Recognition of an HPt domain by a minibinder

The site on this HPt domain-containing protein from Clostridia posed a problem of mixed chemistry. Its helices and loops presented leucine, methionine and aromatic side chains alongside arginine, lysine and asparagine. A partner had to cover the nonpolar surface while compensating any polar groups that it deprived of water.

Target sequence: MEKDEKKMDIQKLSEETGCNLQAALGRLNGMEALYGRLLKKFIDDSTFQELKEAVKAEDLKAIETKAHTLKGTAANLGLDILSEKSHEIVCAVREGRPEETKALFAECEARYERILAALRRME

Starting sequence of the 90-residue minibinder: SEEGRPRRAAQFLVHDLKTADEVIEFLEELKELVRRKGSPNRKKFNKDANKIKKAAKNGLSVKKLHDKVIELMVKYGEDLRDYIDYLLRQ

Folding the sequences together gives this model.
Amino acid sequence: MEKDEKKMDIQKLSEETGCNLQAALGRLNGMEALYGRLLKKFIDDSTFQELKEAVKAEDLKAIETKAHTLKGTAANLGLDILSEKSHEIVCAVREGRPEETKALFAECEARYERILAALRRME
Amino acid sequence: SEEGRPRRAAQFLVHDLKTADEVIEFLEELKELVRRKGSPNRKKFNKDANKIKKAAKNGLSVKKLHDKVIELMVKYGEDLRDYIDYLLRQ
């Protein structure tokens, strides 16, 4: 993909991710290049995979830690659906419902994969 | 502390800048952010950023360029606040 691919179609990305990316971009004064750098760091971030491994291992401390990190990162980028699903996982661990974490992670994973697919088409 | 925030953000970011050309491209992006924000320090920021770009074009090492970018972002932390807040997840 060439330089003519770096202009961001924020409306299409927002529709495909199910998130209000225009608000997040607006906080950077519409600087698509800088926002794109943040989204690229997210695409390459290992937190989601680490959460997946923690859920598989039933490691509640790691689940809580990685879900909390993902929640914060997603919120900062305007990926609110993902932040909300990550928050549900954090709450399940903190409130003593660890049996819910596998089902909640499955929902979180579905949203994450949709978001990553949309972001990778932007590249 | 708030005085350390721009330094932490810049230190976090510069490791993504692997070449002198990437440093130059990033500096142009920061100049545009400062312009869009309407910063009163825009001319001074541009002058300082352009000195770093010149050093990059003249072959200064990427490690030394990182140091200069960090100090630029520290000096102009208020002008770059929106981006710094994003980098620190504020």

All structures and binding effects described here were predicted by computation, and none was measured in a laboratory. Each step made one or more changes to the incumbent, the best binder up to that point, and was judged against it.

Step 1. Under Glu32→Asn, predicted affinity for the target fell sharply. Glu32, in the binder's second helix, had rested against target Met31, and the variant had no reliably modelled pose. The shorter, neutral asparagine may have covered the methionine less well. The starting design remained the incumbent.

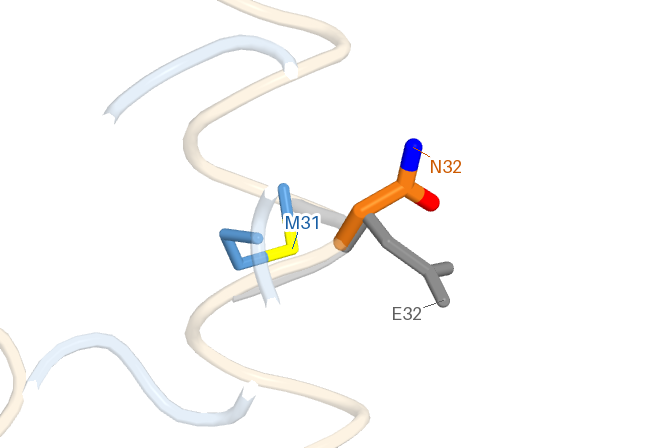
Glu32→Asn is superimposed on the earlier pose, with the old side chain in gray, the new one in orange and target Met31 in blue. Throughout, dashed lines are the polar contacts of just the one model drawn; the discussion ignores those that don't recur across predictions.

Step 2. Glu29→Leu greatly weakened predicted binding and was set aside. The glutamate, also in helix 2, had lain against target Ala33 and Leu34 while forming a salt bridge with Arg37. Leucine offered a nonpolar surface but no charge, a likely reason why the variant could not be placed with confidence.

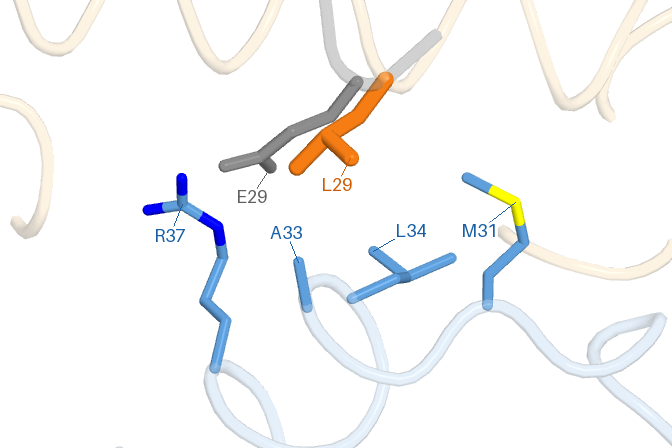
Glu29→Leu is shown with target Met31, Ala33, Leu34 and Arg37.

Step 3. When Tyr83→Val was modelled, the complex was destabilized, so tyrosine stayed. From helix 4, its ring had covered target Leu28 and Leu34. The variant's pose was uncertain, but valine, short and less suited to a helix, probably could not span both leucines.

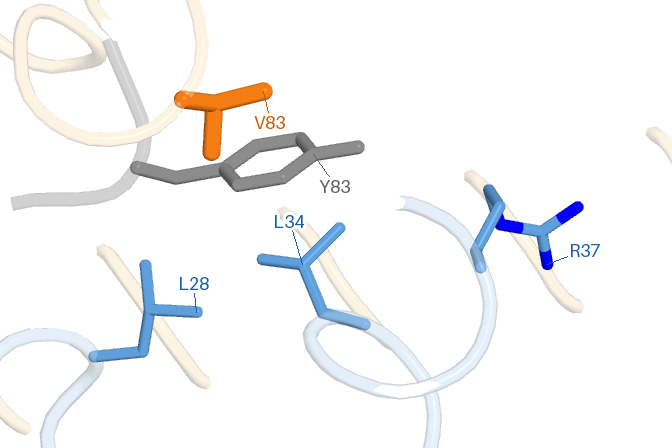
Tyr83→Val is shown with target Leu28, Leu34 and Arg37.

Step 4. With His15→Glu present, the binder's hold was predicted to tighten, and this variant became the incumbent. Neither residue at this helix 1 position made a steady contact with the target, so direct contacts did not explain the gain. The added negative charge may have suited the site's basic residues at longer range.

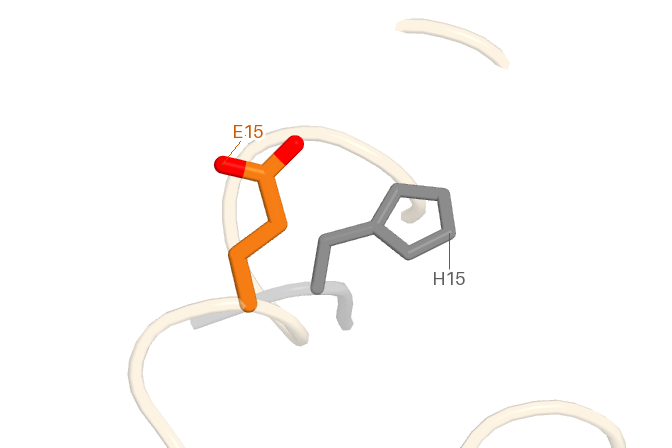
His15→Glu is shown, with no target residue near enough to be drawn.

Step 5. As for Leu17→Asp, computed binding became much worse, and the change was dropped. This loop leucine had only grazed target Arg37, which hardly accounted for the loss of a dependable pose. It may instead have supported the binder's own fold.

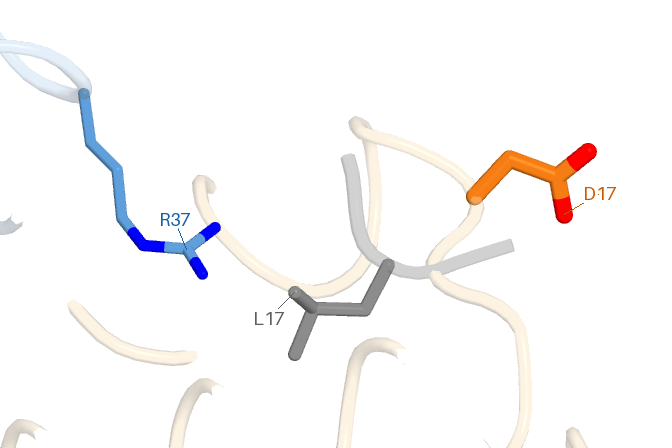
Leu17→Asp is superimposed on the earlier pose beside target Arg37.

Step 6. Under Leu13→Tyr, Glu25→Arg, Glu32→Ile and Lys37→Gln together, predicted affinity dropped steeply, and none was kept. Binder Leu13 had brushed target Arg37 and Lys41, binder Lys37 had brushed target Asn29, and binder Glu32 had met target Met31, while Glu25 had no steady partner. No trustworthy pose emerged. Losing two acidic residues near a basic surface was a possible cause, but no single change could be blamed.

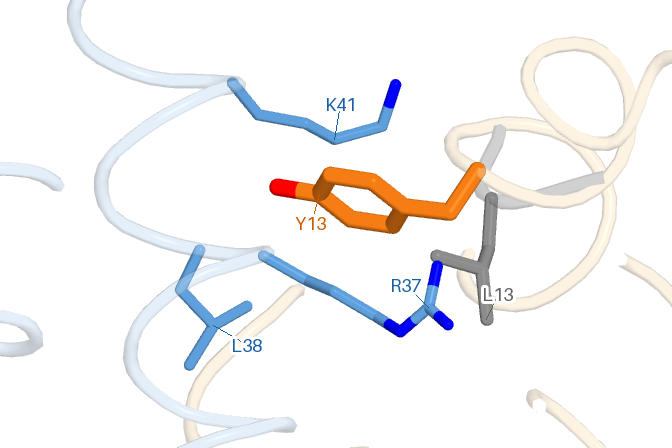
Leu13→Tyr is superimposed on the earlier pose near target Arg37, Leu38 and Lys41.

Step 7. Lys37→Tyr severely weakened modelled binding and was discarded. Whereas the lysine had scarcely reached target Asn29, tyrosine lay against it and hydrogen-bonded to the backbone of target Arg27. Binder Arg36 also gained a backbone hydrogen bond to Asn29, but binder Phe26 lost contact with target Leu34. That nonpolar contact may have been worth more than the added hydrogen bonds, which had to compete with water.

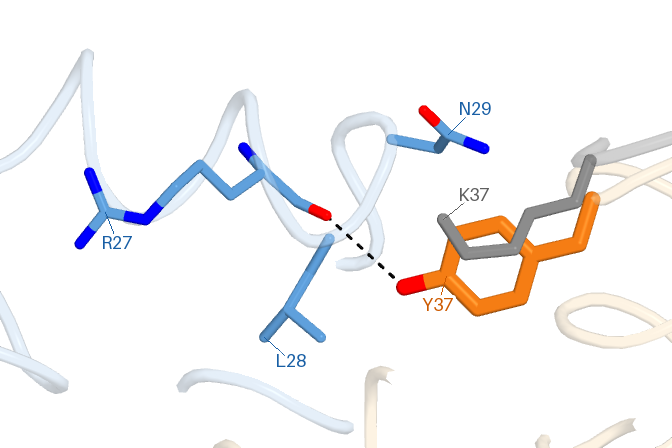
Lys37→Tyr is shown with target Arg27, Leu28 and Asn29.

Step 8. When Glu25→Leu was modelled, the complex was strongly destabilized, and the incumbent stood. Glu25 had no steady target contact and the variant had no clear pose, leaving the result unexplained by contacts. A role for its negative charge would also fit step 6.

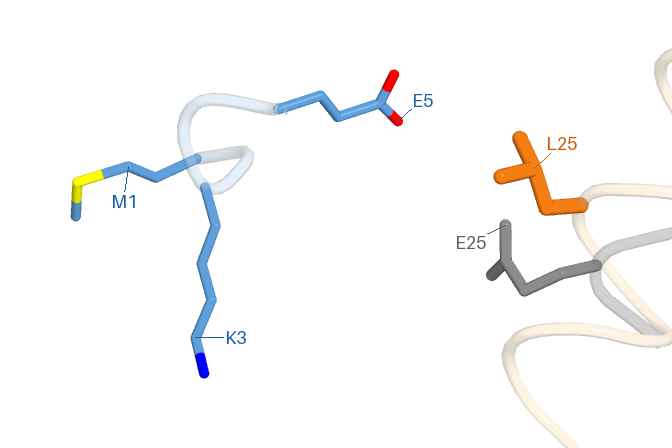
Glu25→Leu is shown with target Met1, Lys3 and Glu5.

Step 9. With Asp16→Glu in place, the binder's hold was expected to loosen greatly, so aspartate was retained. It had formed a salt bridge from a binder loop to target Lys41. The variant kept the charge yet lacked a reliable pose, suggesting that side-chain length mattered to the bridge or to the loop's shape.

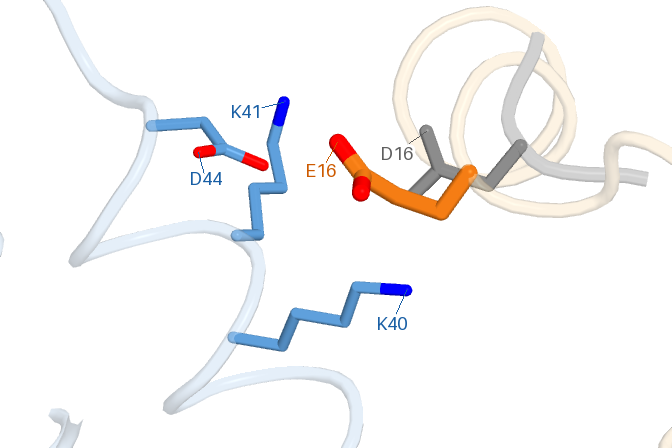
Asp16→Glu is shown with target Lys40, Lys41 and Asp44.

Step 10. In the case of Phe26→Trp, predicted binding became far worse, and the change was rejected. The phenyl ring, on helix 2, had sat against target Leu34 and Arg37. The variant's placement was unresolved, but the larger indole probably did not fit the same space.

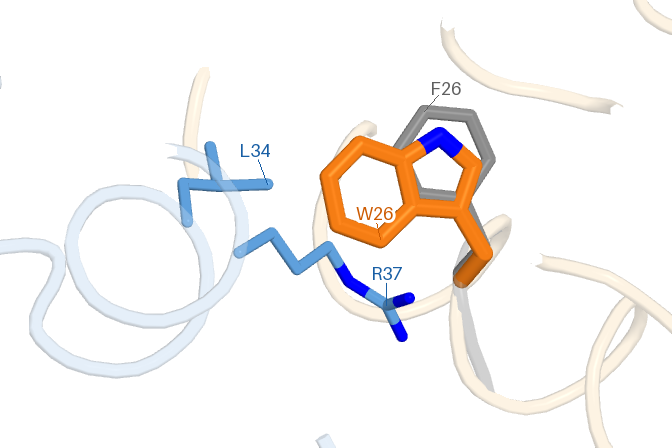
Phe26→Trp is superimposed on the earlier pose beside target Leu34 and Arg37.

Step 11. Under Phe26→His, computed affinity also fell sharply, and phenylalanine stayed. No convincing pose showed the smaller, more polar ring taking over the contacts with target Leu34 and Arg37. Together with step 10, this suggested that the position needed both the size and the nonpolar character of phenylalanine.

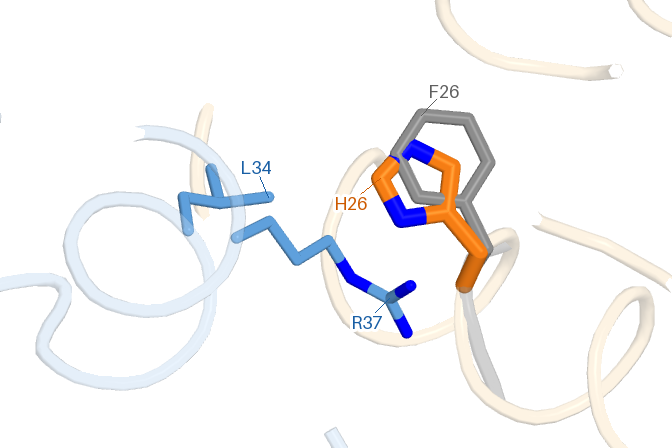
Phe26→His is superimposed on the earlier pose beside target Leu34 and Arg37.

Step 12. Tyr86→Trp greatly weakened predicted binding and was not kept. The tyrosine, on helix 4, had nestled among target Arg27, Leu28, Leu38 and Asn76, hydrogen-bonding to Arg27 and the backbone of Ala24. Tryptophan gave no dependable pose, perhaps because its rigid double ring was too bulky for this recess.

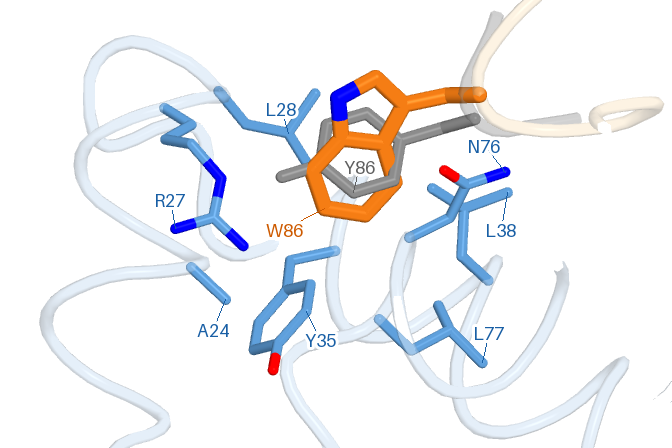
Tyr86→Trp is shown with target Ala24, Arg27, Leu28, Tyr35, Leu38, Asn76 and Leu77.

Step 13. When Leu33→Phe was modelled, the complex was heavily destabilized, and the incumbent remained. Leu33 had fitted against target Met31 and Leu34. The new arrangement was uncertain, but a broad, flat ring may have kept helix 2 from seating closely.

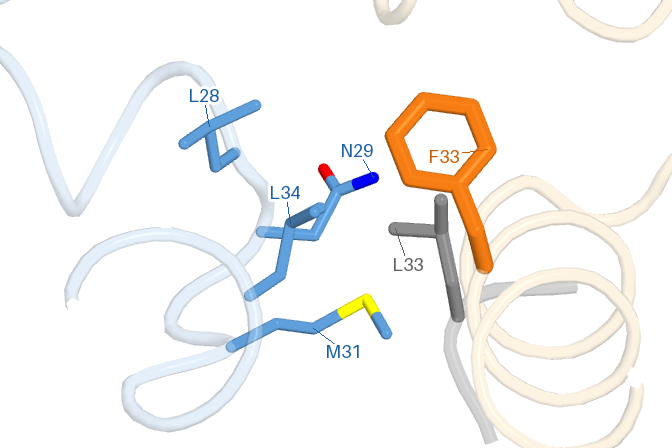
Leu33→Phe is shown with target Leu28, Asn29, Met31 and Leu34.

Step 14. With Tyr86→Met present, the binder's hold was predicted to tighten greatly, and the variant became the incumbent. Methionine gave up the tyrosine's hydrogen bonds and its contact with target Asn76. It still touched Arg27, Leu28 and Leu38, and now lay against Ala24 and Tyr35. Elsewhere, binder Leu33 reached target Leu28, binder Lys37 hydrogen-bonded to the backbone of target Arg27, and the backbone of binder Leu88 bonded to target Asn76. The recess apparently suited a slender, flexible, nonpolar chain better than either aromatic ring.

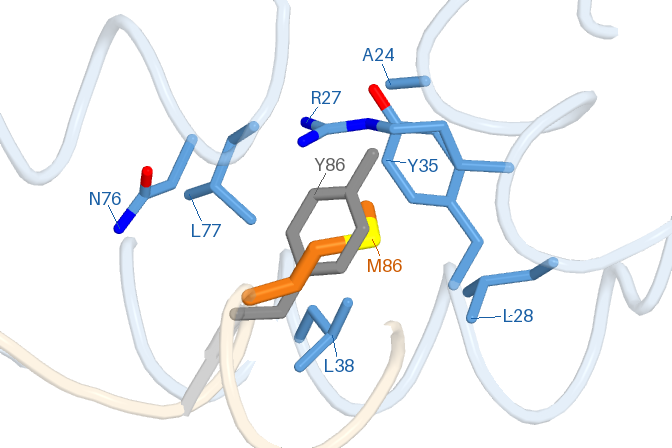
Tyr86→Met is shown with target Ala24, Arg27, Leu28, Tyr35, Leu38, Asn76 and Leu77.

Step 15. As for Leu88→Phe, predicted binding stayed about where it was, and the incumbent kept its place. Either residue at this position in the binder's tail hydrogen-bonded to target Asn76 through its backbone, and the ring found no packing partner on the target. Binder Tyr83 gained a hydrogen bond to the backbone of target Leu34, while binder Gln90 lost contact with target Gly72.

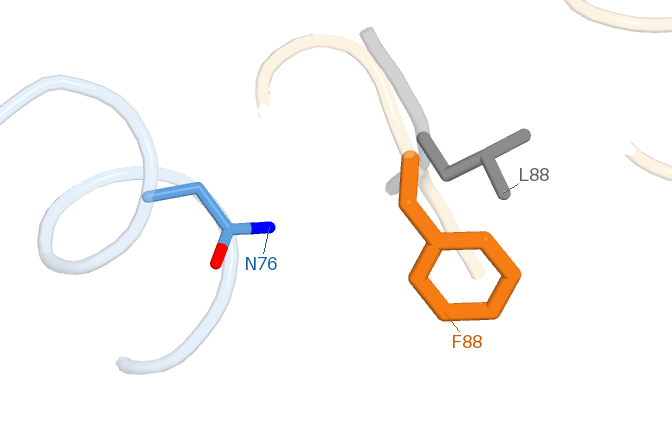
Leu88→Phe is shown with target Asn76.

Step 16. Under Glu29→Asp, Leu30→Ala, Tyr83→Val and Gln90→His together, predicted affinity fell steeply, and all were discarded. Binder Glu29, Leu30 and Tyr83 had each touched target Leu34, with Glu29 also pairing with target Arg37, and binder Gln90 had met target Gly72. The variant could not be placed reliably. Shortening three side chains around Leu34 was a plausible cause, although only Tyr83→Val had been tested alone, in an earlier design.

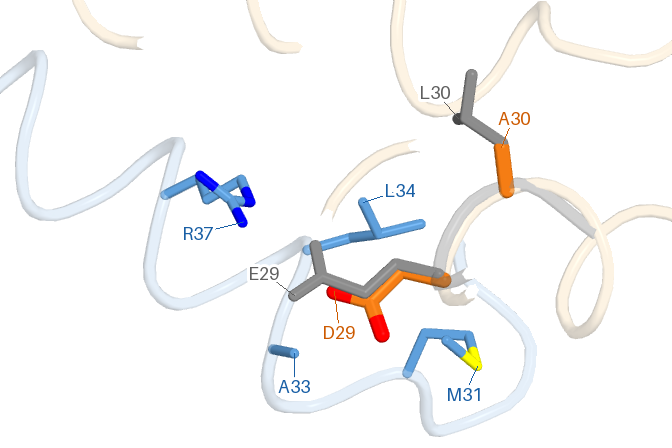
Glu29→Asp and Leu30→Ala are superimposed on the earlier pose near target Met31, Ala33, Leu34 and Arg37.

Step 17. Asp82→Ser, Leu87→Ala, Leu88→Phe and Arg89→Pro together strengthened predicted binding, giving a new incumbent. Ser82 hydrogen-bonded to the backbone of target Arg27, a residue the aspartate had only skimmed. Ala87 gave up the leucine's contact with target Leu38 and took over the backbone hydrogen bond to Asn76, while Phe88 settled against target Lys41, Phe42, Asp45, Thr73 and Leu77. Pro89 made no steady contact, forfeiting the arginine's salt bridge with target Asp45. Binder Met86 reached target Leu77, but binder Asp16 lost its packing against target Lys41, and binder Lys37 lost its hydrogen bonds to target Arg27 and Asn29. Since Phe88 alone had made little difference, the accompanying changes probably repositioned the tail so that the ring could engage. The gain belonged to the combination.

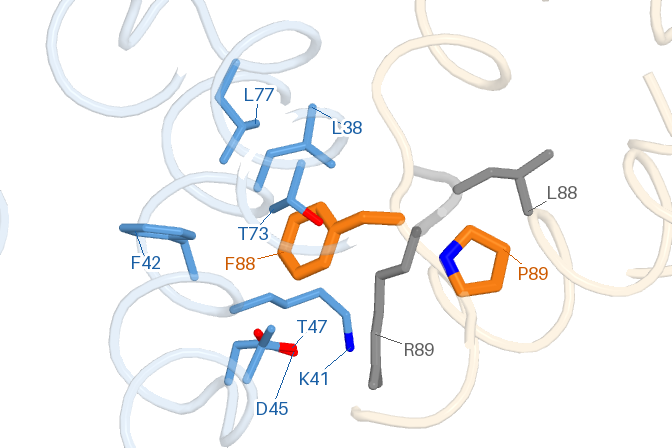
Leu88→Phe and Arg89→Pro are shown with target Leu38, Lys41, Phe42, Asp45, Thr47, Thr73 and Leu77.

Step 18. When Asp85→Ser was modelled, the stability of the complex was essentially unaffected, and the incumbent was retained. Asp85 had bonded through its backbone to target Asn76, which serine only brushed. The variant also lost a salt bridge that binder Glu15 had by then formed with target Lys41, and the contact of binder Met86 with target Ala24. The contacts did not explain why these losses cost so little.

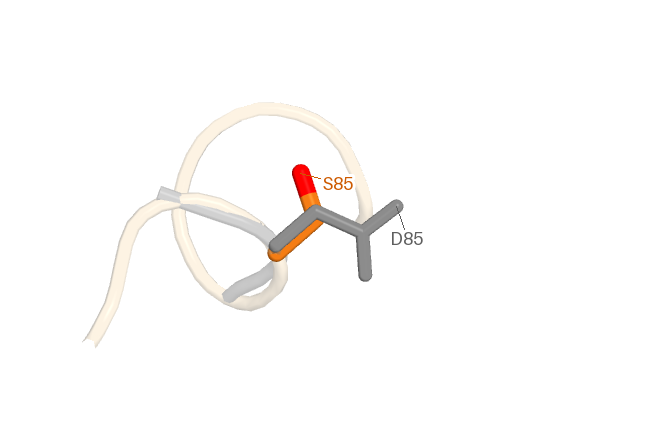
Asp85→Ser is shown, with no target residue near enough to be drawn.

The best design overall was that of step 17, which carried His15→Glu, Asp82→Ser, Tyr86→Met, Leu87→Ala, Leu88→Phe and Arg89→Pro. It was predicted to bind far better than the starting design, and its interface was modelled with confidence.

Final sequence: SEEGRPRRAAQFLVEDLKTADEVIEFLEELKELVRRKGSPNRKKFNKDANKIKKAAKNGLSVKKLHDKVIELMVKYGEDLRSYIDMAFPQ

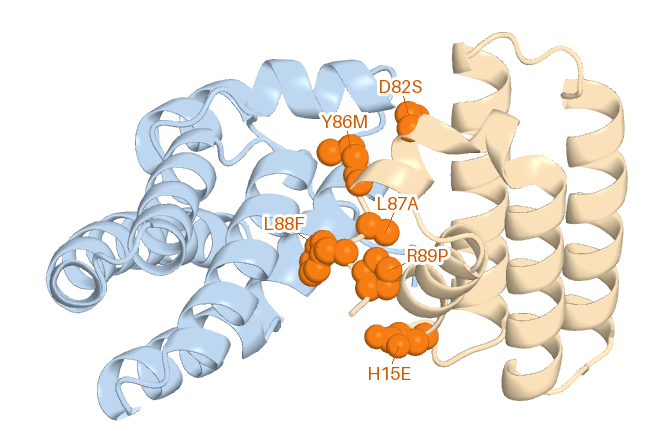
The whole final complex is shown with the target in pale blue, the binder in pale orange and the side chains that differ from the start as orange spheres.

For this target, the predictions favored a closely fitted nonpolar core. Binder Phe26, Leu30, Leu33 and Tyr83 surrounded target Leu34, and a flexible methionine at binder position 86 filled the recess lined by target Ala24, Leu28, Tyr35, Leu38 and Leu77. Phenylalanine at 88 extended this core toward target Phe42 when accompanied by Ser82, Ala87 and Pro89.

Around the core, the predictions favored acidic side chains facing the target's basic ones. In the final model, binder Glu15 and Asp16 paired with target Lys41, binder Glu25 with target Lys3, and binder Glu29 with target Arg37. The long side chains of binder Glu32 and Arg36 covered target Met31, binder Arg36 and Ser82 bonded to the target's backbone, and the binder's backbone at 85 and 87 engaged target Asn76.

The predictions disfavored removing the charge at binder positions 25, 29 or 32, lengthening Asp16, and putting aspartate at 17. They also went against oversized rings at 26, 33 or 86, tyrosine at 37, and smaller substitutes such as histidine at 26 or valine at 83. Fit and complementary charge appeared to be better guides to predicted binding than added hydrogen bonds.